Designing a nanobody against a Microviridae nonstructural protein

The target, a nonstructural protein from Microviridae sp., or possibly one domain of it: MKTILCSIFDIKSGVYTAPSAFMNDATAIRSATILRADPASPMYAHPEDYVLYKIGEFENTDCSITMETPPIPLGKFIEFKVPAAPTAVDPKNENDPRLEEAKS

The starting nanobody: EVQLVESGGGVVQPGGSLRLSCVASRITISDNVMAWYRQTPGNQRDWLATIGSLGTEYYADSVKGRFTVSRDNAKNTVYLQMNSLRPEDTALYYCRDHNNEYWGQGTLVTVSS

Here is the predicted structure of the unmutated complex.
């Protein structure tokens, strides 16, 4: 199974974070959206200063890493739409495929 | 379910230009990060350009200055303007929605005399 490796580039400091693994580009972007919405993260206050990059893939059957050359920008954090705050308290299970994603 | 449909490929002389279109259906792409890739036989897809939901553009060094990505959210469409085409640009060109893991079927570009 392959996972993608991503890093966050801070435009102001000029450095990349230690890489994190995700199932695919969409899950990496979803996690970035969560970070953008988290008041404790710097991406909340300064989403214009951070870029999500895909830097490689990890294959768990042989522990190999394939580098992405050049790194692929998946987006600047300011471009990841933050979901509107819910107005209803109780989520419905009906027709919500995201509940199935929580199993991973 | 969701479809991304590329068009605008064809045969062109070296130094020529083509404009590719990617029309999305059954999904609105205005909030999504969209990209263009290309593939030659026996190789992985190569990333070419990314356009963010607010219009930030990124390019691979191999196409910077020759290719321009753009979007028209009212038409639910992403474009790739390709100028100064070279024989090595011959490939199958794909549109991608990074937010949802969607690929188009591809449009063939052939650069030959």
């Amino acid at each position: 199974m392959k996972t993608i490796l991503c890093s966050i580039f801070d435009i102001k400091s000029g450095v990349y974070t230690a890489p994190s693994a995700f199932m695919n580009d969409a899950t990496a972007i979803r996690s970035a959206t969560i970070l953008r919405a988290d008041p404790a993260s710097p991406m909340y206050a300064h989403p214009e200063d951070y870029v999500l990059y895909k830097i490689g893939e990890f294959e768990n059957t042989d522990c190999s890493i394939t580098m992405e050359t050049p790194p692929i920008p998946l987006g600047k954090f300011i471009e990841f739409k933050v979901p509107a705050a819910p107005t209803a308290v109780d989520p419905k299970n009906e027709n919500d495929p995201r509940l199935e994603e929580a199993k991973s | 379910e969701v479809q991304l449909v590329e068009s605008g490929g064809g045969v062109v002389q070296p130094g020529g230009s083509l404009r590719l279109s990617c029309v999305a259906s059954r999904i609105t792409i205005s909030d999504n990060v969209m990209a263009w890739y290309r593939q030659t036989p026996g190789n992985q897809r190569d990333w070419l350009a990314t356009i963010g939901s607010l219009g930030t553009e990124y390019y691979a060094d191999s196409v910077k200055g020759r290719f321009t990505v753009s979007r028209d959210n009212a038409k639910n469409t992403v474009y790739l303007q390709m100028n100064s085409l070279r024989p090595e640009d011959t490939a199958l060109y794909y549109c991608r929605d990074h937010n949802n893991e969607y690929w188009g079927q591809g449009t063939l570009v052939t650069v030959s005399s």

Residues are numbered sequentially along each chain, without an antibody scheme. The binder's CDR2 and nearby framework lie along the target's Ile72 to Glu79, its CDR1 meets Phe80 and Lys81, and its CDR3 faces Asn24, Asp25, Ala26, Ile29 and Leu74. Every structure here, and every gain, loss or neutral effect, is a computational estimate rather than a measurement. Each design is built from and compared with the working design, the best so far.

What does Y58V/N99F do, given that binder Tyr58 rests on target Pro73 and binder Asn99 on target Ile29? Predicted binding is greatly reduced. The variant cannot be placed reliably on the target, so there are no contacts to explain the loss.

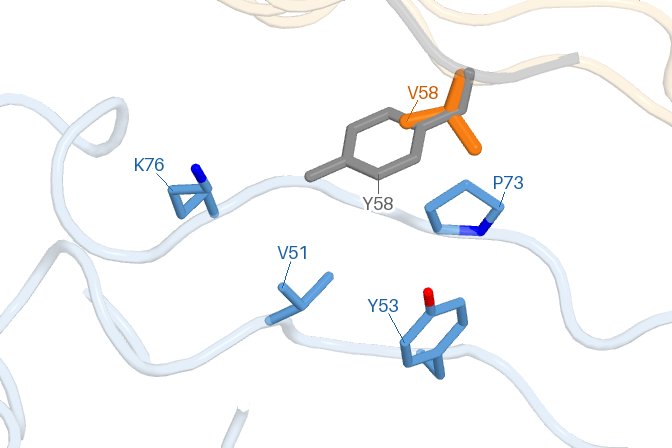
Y58V overlaid on the earlier pose near target Val51, Tyr53, Pro73 and Lys76, with the old side chain gray, the new orange and target residues blue. Throughout, dashed lines are the polar contacts of just the one model drawn; some don't hold up in repeat predictions, and the text doesn't count them.

What about S53D/N99R, where binder Ser53 hydrogen-bonds to the target's Glu79 backbone and Asn99 touches its Ile29? Computed binding goes down sharply. Arg99 still reaches Ile29, but Asp53 lies against Glu79 and Lys81 without the hydrogen bond. Placing an acid beside Glu79 may contribute.

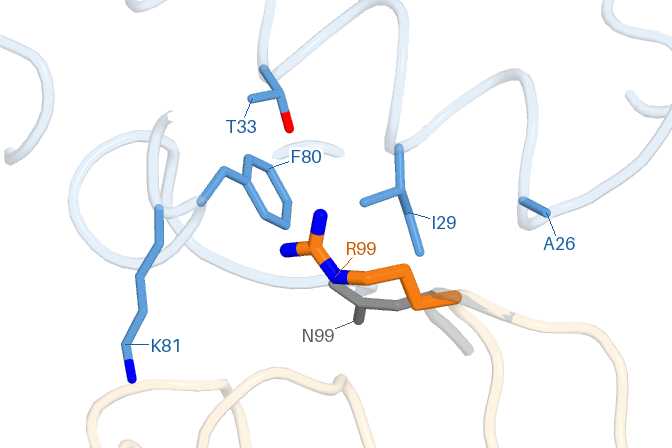
N99R with target Ala26, Ile29, Thr33, Phe80 and Lys81.

How does D31Q/S53I fare, replacing binder Asp31, which forms a salt bridge with target Lys81, along with Ser53 at the Glu79 backbone? It ranks far lower. Gln31 touches Lys81 but has no charge to pair with it, and Ile53 bonds to Glu79 through its own backbone, having no hydroxyl. Either loss could matter.

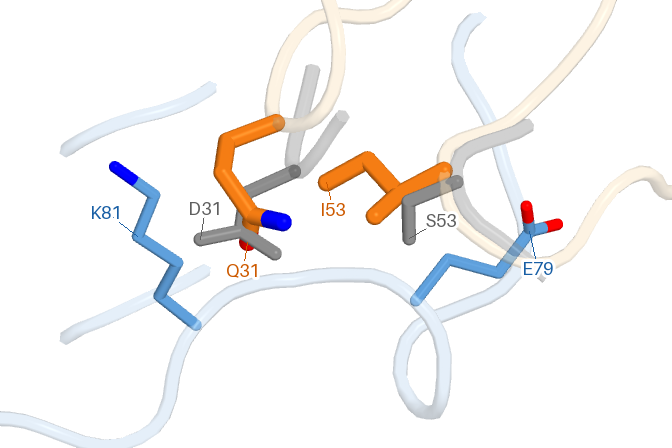
D31Q and S53I with target Glu79 and Lys81.

What happens with G55K, at a binder glycine that only grazes target Glu79? Predicted binding is essentially unchanged. Lys55 is just as marginal a contact and forms no salt bridge, so a nearby opposite charge seems insufficient by itself. The starting sequence remains the working design.

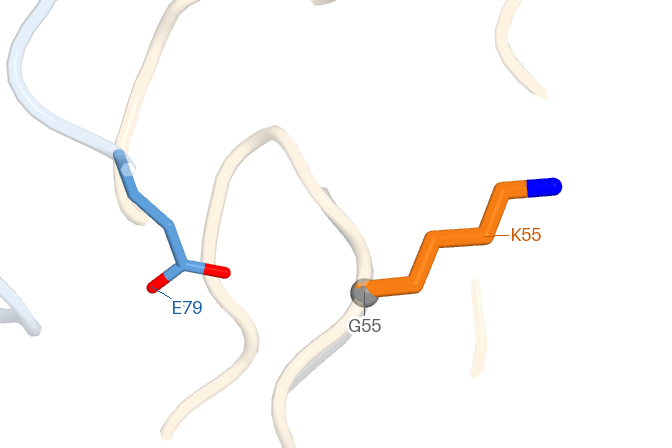
G55K with target Glu79.

And Y58E/E101D, where binder Tyr58 meets target Pro73, and binder Glu101 lies against target Asn24, Asp25 and Ala26, bonding to the backbone of the last two? The pair is predicted to destabilize the complex. Glu58 still touches Pro73, though without a ring. The shorter Asp101 loses the backbone bonds yet stays near the like-charged Asp25, probably a poor trade.

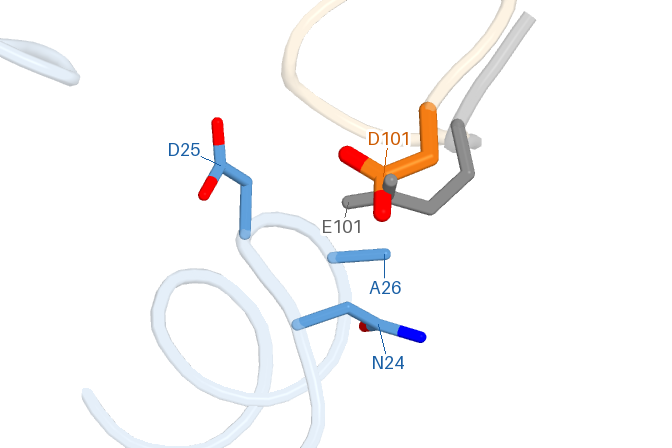
E101D with target Asn24, Asp25 and Ala26.

What follows from V33A/S53P, with binder Val33 against target Phe80 and Ser53 bonded to the Glu79 backbone? Computed binding goes down. The pose shifts, Ala33 only brushes target Leu74, and Pro53 sits against Glu79. Proline cannot donate a hydrogen bond and alanine offers little surface, so both may play a part.

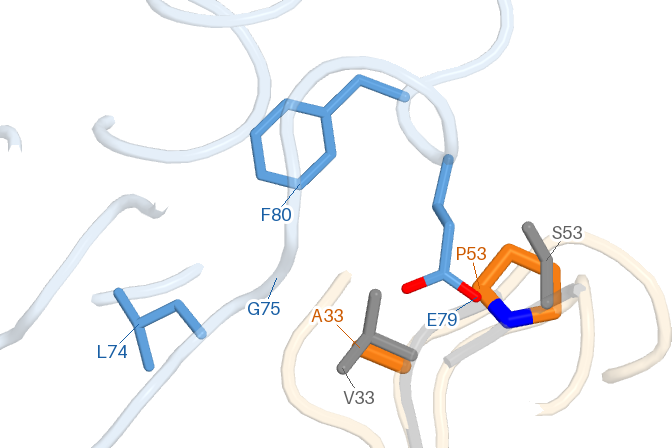
V33A and S53P with target Leu74, Gly75, Glu79 and Phe80.

How does S53R/R96H compare, changing that same serine and the binder's Arg96, which is salt-bridged to target Asp25? It is predicted to be deleterious. Arg53 bonds to the target backbone at Ile78 and Glu79 but approaches the positive Arg36, while His96 hardly reaches Asp25. Repulsion and the missing salt bridge plausibly outweigh the new bonds.

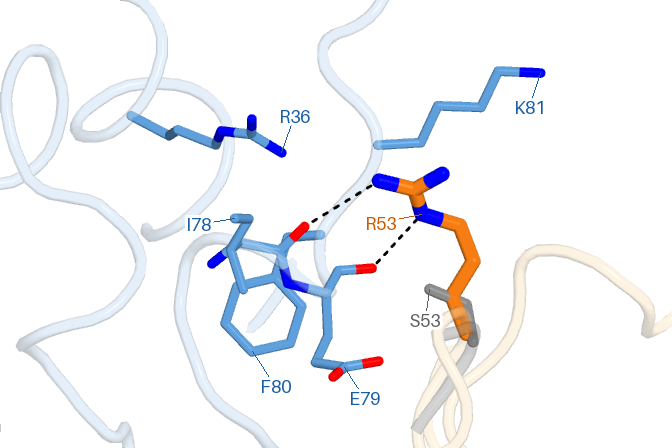
S53R with target Arg36, Ile78, Glu79, Phe80 and Lys81.

What of S53F/Y58L, which makes hydrophobic substitutions at the binder's contacts with the target's Glu79 backbone and Pro73? Predicted binding is much reduced. No dependable pose emerges, leaving the cause open.

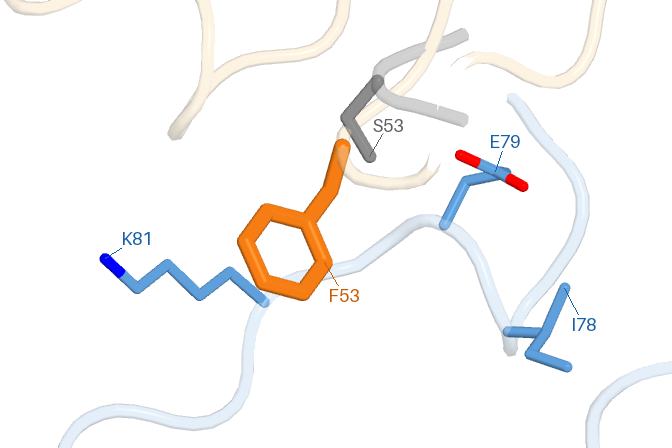
S53F with target Ile78, Glu79 and Lys81.

What does Y58V do alone, removing the binder's ring from target Pro73? Computed binding drops steeply. Val58 scarcely reaches the proline, and backbone-directed hydrogen bonds vanish between binder Thr50 and Pro73 and between binder His98 and target Ala26. Aromatic rings stack well on proline, and this one probably helps seat the whole binder. This mutation could by itself account for the fall with Y58V/N99F.

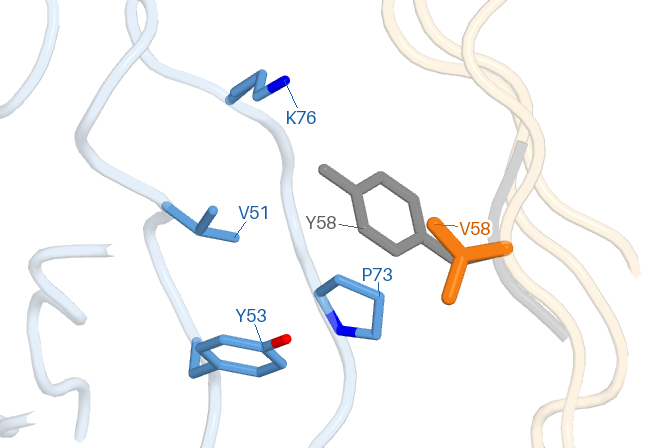
Y58V with target Val51, Tyr53, Pro73 and Lys76.

How about L54F/G55V, where binder Leu54 lies on target Ile78 and Glu79, bonding to the latter through its backbone, and Gly55 skims Glu79? The design ranks lower. Phe54 keeps the leucine's contacts and Val55 stays peripheral. Binder Arg96 now approaches the like-charged target Lys54, but the contacts give no clear explanation.

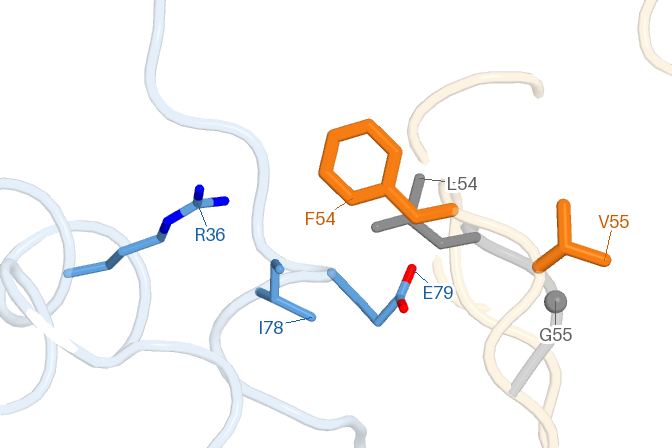
L54F and G55V with target Arg36, Ile78 and Glu79.

What comes of R96N/H98K, when binder Arg96 pairs with target Asp25, and His98 touches target Leu74 and shares a backbone bond with Ala26? The combination is predicted to be neutral. Asn96 makes no lasting contact, but Lys98 takes over the salt bridge and keeps the histidine's contacts. Asp25 can apparently be served from either position. The working design stays as it is.

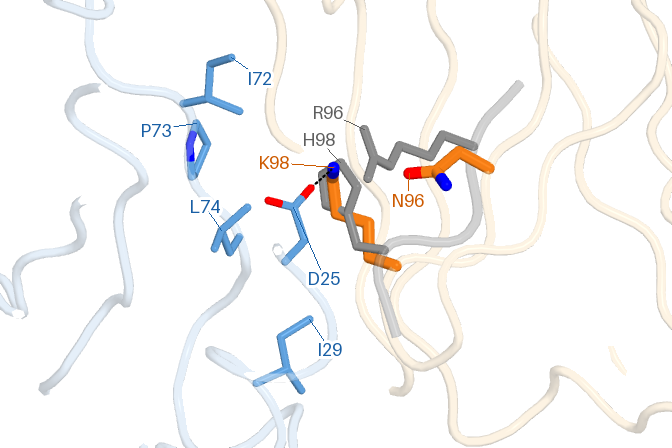
R96N and H98K with target Asp25, Ile29, Ile72, Pro73 and Leu74.

And D31Y/G55N, replacing the binder's salt-bridge partner for target Lys81 and the glycine at the edge of Glu79? Predicted binding is reduced. Tyr31 makes only a glancing contact with target Arg98, Asn55 adds little, and the binder loses its hold on Ile78 and Phe80. As with Gln31, the missing charge is a plausible cause, though neither mutation is tested alone.

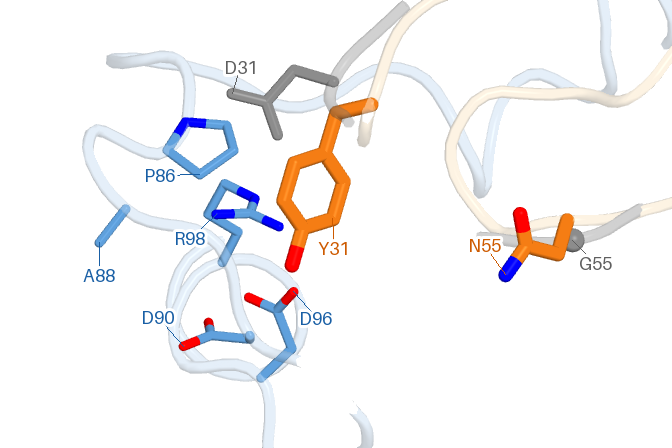
D31Y and G55N, with the earlier binder overlaid on the new pose, near target Pro86, Ala88, Asp90, Asp96 and Arg98.

What does N99Y/E101F bring, where binder Asn99 meets target Ile29 and Glu101 spans target Asn24 to Ala26? It is predicted to destabilize the complex severely. The binder's placement becomes uncertain, so crowding by the rings is only a guess.

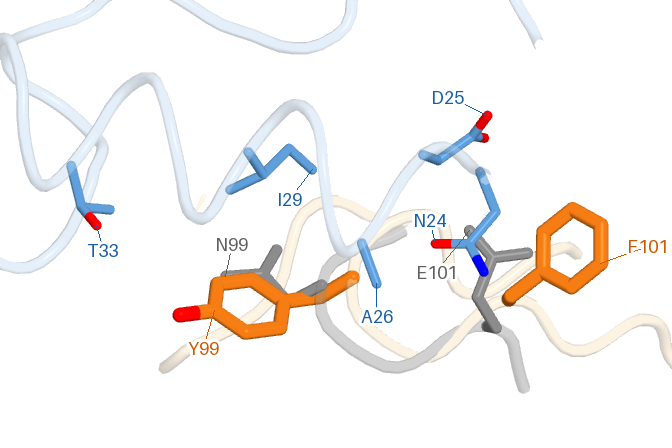
N99Y and E101F with target Asn24, Asp25, Ala26, Ile29 and Thr33.

What about R96K/E101S, altering both the binder's salt bridge to target Asp25 and the glutamate beside that same acid? Predicted binding is improved, and this becomes the working design. Lys96 keeps the salt bridge, while Ser101 touches only Asn24. Binder His98 now leans on Asp25, and binder Val33 and Tyr37 gain target Gly75 and Ile72, respectively. Relief of repulsion, which Asp101 did not provide, is a likely reason, although the mutations are not separated.

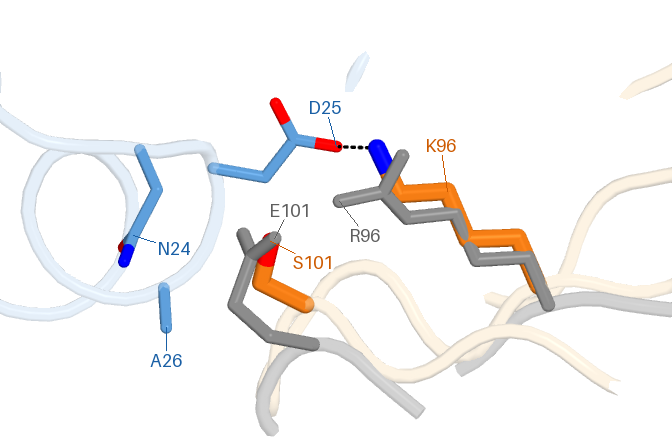
R96K and E101S with target Asn24, Asp25 and Ala26.

How does L54N/Y58T fare, with binder Leu54 on target Ile78 and Glu79, and Tyr58 on Pro73? Computed binding falls a long way. Asn54 holds Glu79 but lets go of Ile78, Thr58 still touches Pro73, and binder Thr56 loses its backbone bond to Glu79. Both smaller, polar side chains probably bury too little nonpolar surface.

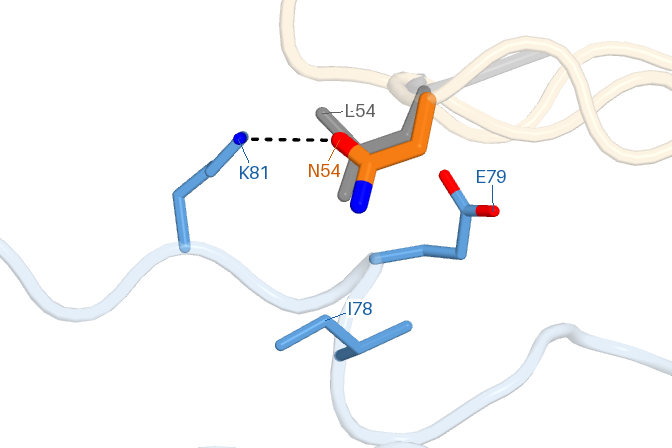
L54N with target Ile78, Glu79 and Lys81.

What is the effect of Y58W, again at the binder's contact with target Pro73? It is predicted to be beneficial and joins the working design. Trp58 covers Pro73 and extends to target Val51, Gly75 and Lys76. The broad indole seems to fill a surface that tyrosine only partly covers, consistent with the losses in every design carrying a nonaromatic residue here.

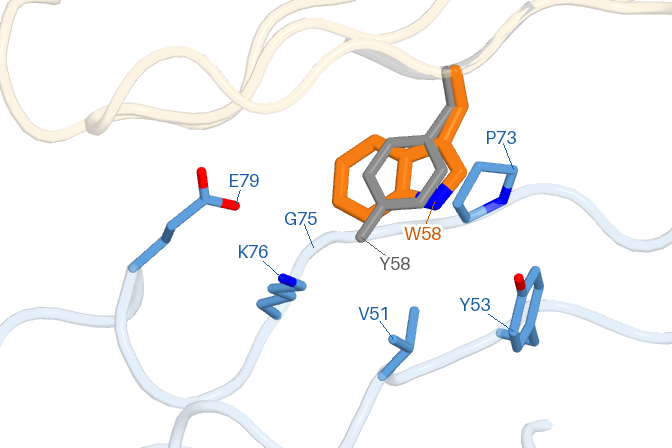
Y58W with target Val51, Tyr53, Pro73, Gly75, Lys76 and Glu79.

What happens with G52K, at another binder glycine in slight contact with target Glu79? The design ranks much lower. Lys52 bonds to the Glu79 backbone and presses against Glu79 and Phe80, but binder Ser53 loses its own bond there and Leu54 leaves Ile78. The long side chain probably displaces a loop that already fits closely.

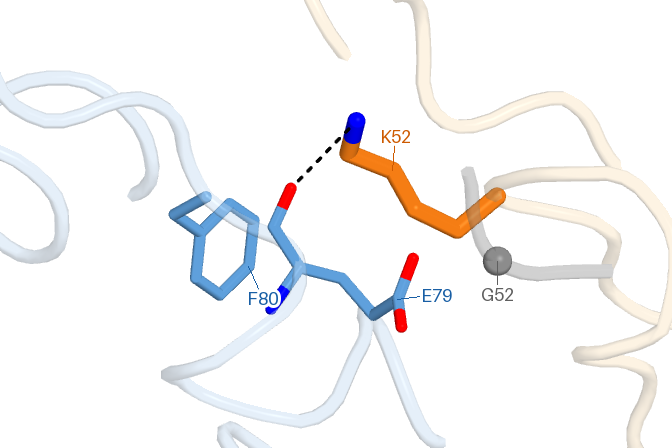
G52K with target Glu79 and Phe80.

And V33N/H98L, where binder Val33 now rests on target Leu74 and Gly75, and His98 touches Asp25 and Leu74 while bonding to Ala26? Computed binding goes up, and both mutations are carried forward. Asn33 hydrogen-bonds to the Leu74 backbone, while Leu98 lies against Leu74 and keeps the Ala26 bond. Binder Gly55 gains a backbone bond to Glu79, though contacts with target Pro70 and Ile72 thin out. Meeting Leu74 with both a polar and a nonpolar partner may explain the gain, which cannot be assigned to either mutation.

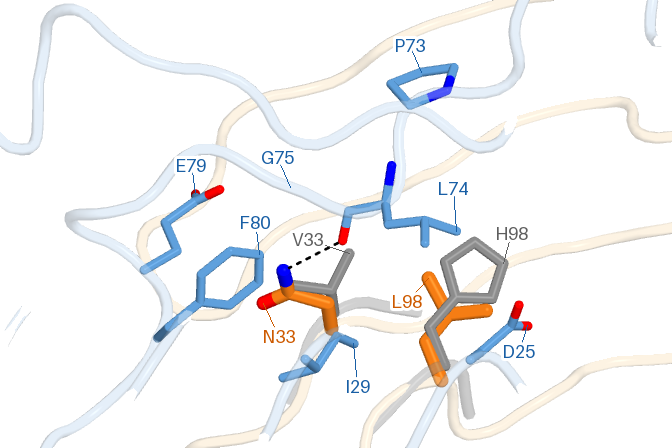
V33N and H98L with target Asp25, Ile29, Pro73, Leu74, Gly75, Glu79 and Phe80.

What does T56F/L98Y do, given that binder Thr56 bonds to target Glu79 through side chain and backbone, and Leu98 meets Leu74 and Ala26? Predicted binding is about the same, so the working design is kept. Phe56 trades the side-chain bond for packing against Lys76 and Glu79, and Tyr98 retains the leucine's contacts while adding Asp25. Gains and losses may cancel.

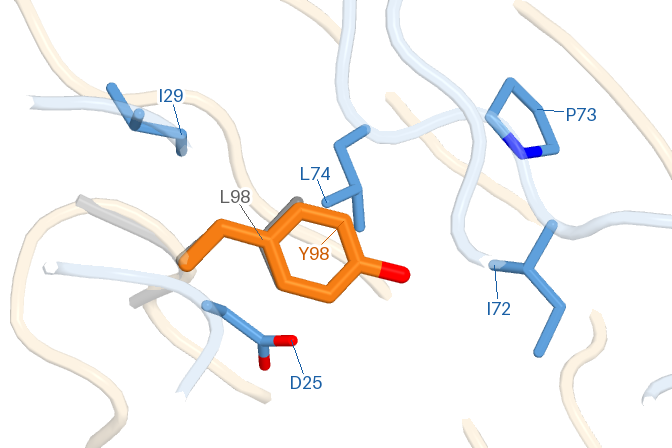
L98Y with target Asp25, Ile29, Ile72, Pro73 and Leu74.

Which design ranks highest overall? It is V33N/Y58W/R96K/H98L/E101S, with a confidently modelled interface and predicted binding greatly improved over the start.

Its sequence: EVQLVESGGGVVQPGGSLRLSCVASRITISDNNMAWYRQTPGNQRDWLATIGSLGTEWYADSVKGRFTVSRDNAKNTVYLQMNSLRPEDTALYYCKDLNNSYWGQGTLVTVSS

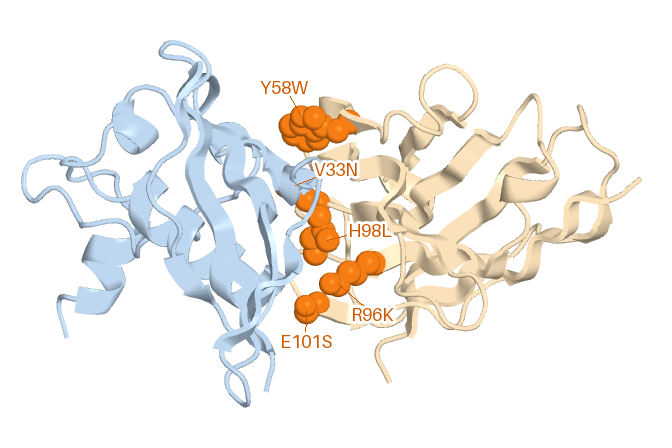
The final complex, with the target pale blue, the binder pale orange and the side chains that differ from the start as orange spheres.

What does this target want from a binder? The predictions favor a large aromatic at binder position 58, ideally tryptophan, over target Pro73, with binder Trp47 and Thr50 alongside. Near target Asp25 they favor a positive side chain at binder position 96 or 98, and a small, uncharged one at 101. Around target Leu74 they favor Asn33 together with Leu98, although the binder's position 98 accommodates several side chains while keeping its backbone bond to Ala26.

Along target Ile78 to Lys81, the predictions favor keeping the binder's Gly52, Ser53 and Leu54, backbone hydrogen bonds to Glu79, and Asp31 paired with Lys81. They disfavor a small or nonaromatic residue at 58, bulk at 52, and an acid beside Asp25. Every design that replaces binder Ser53 or enlarges Asn99 also ranks lower, but always with a second mutation present, so those cautions are less certain.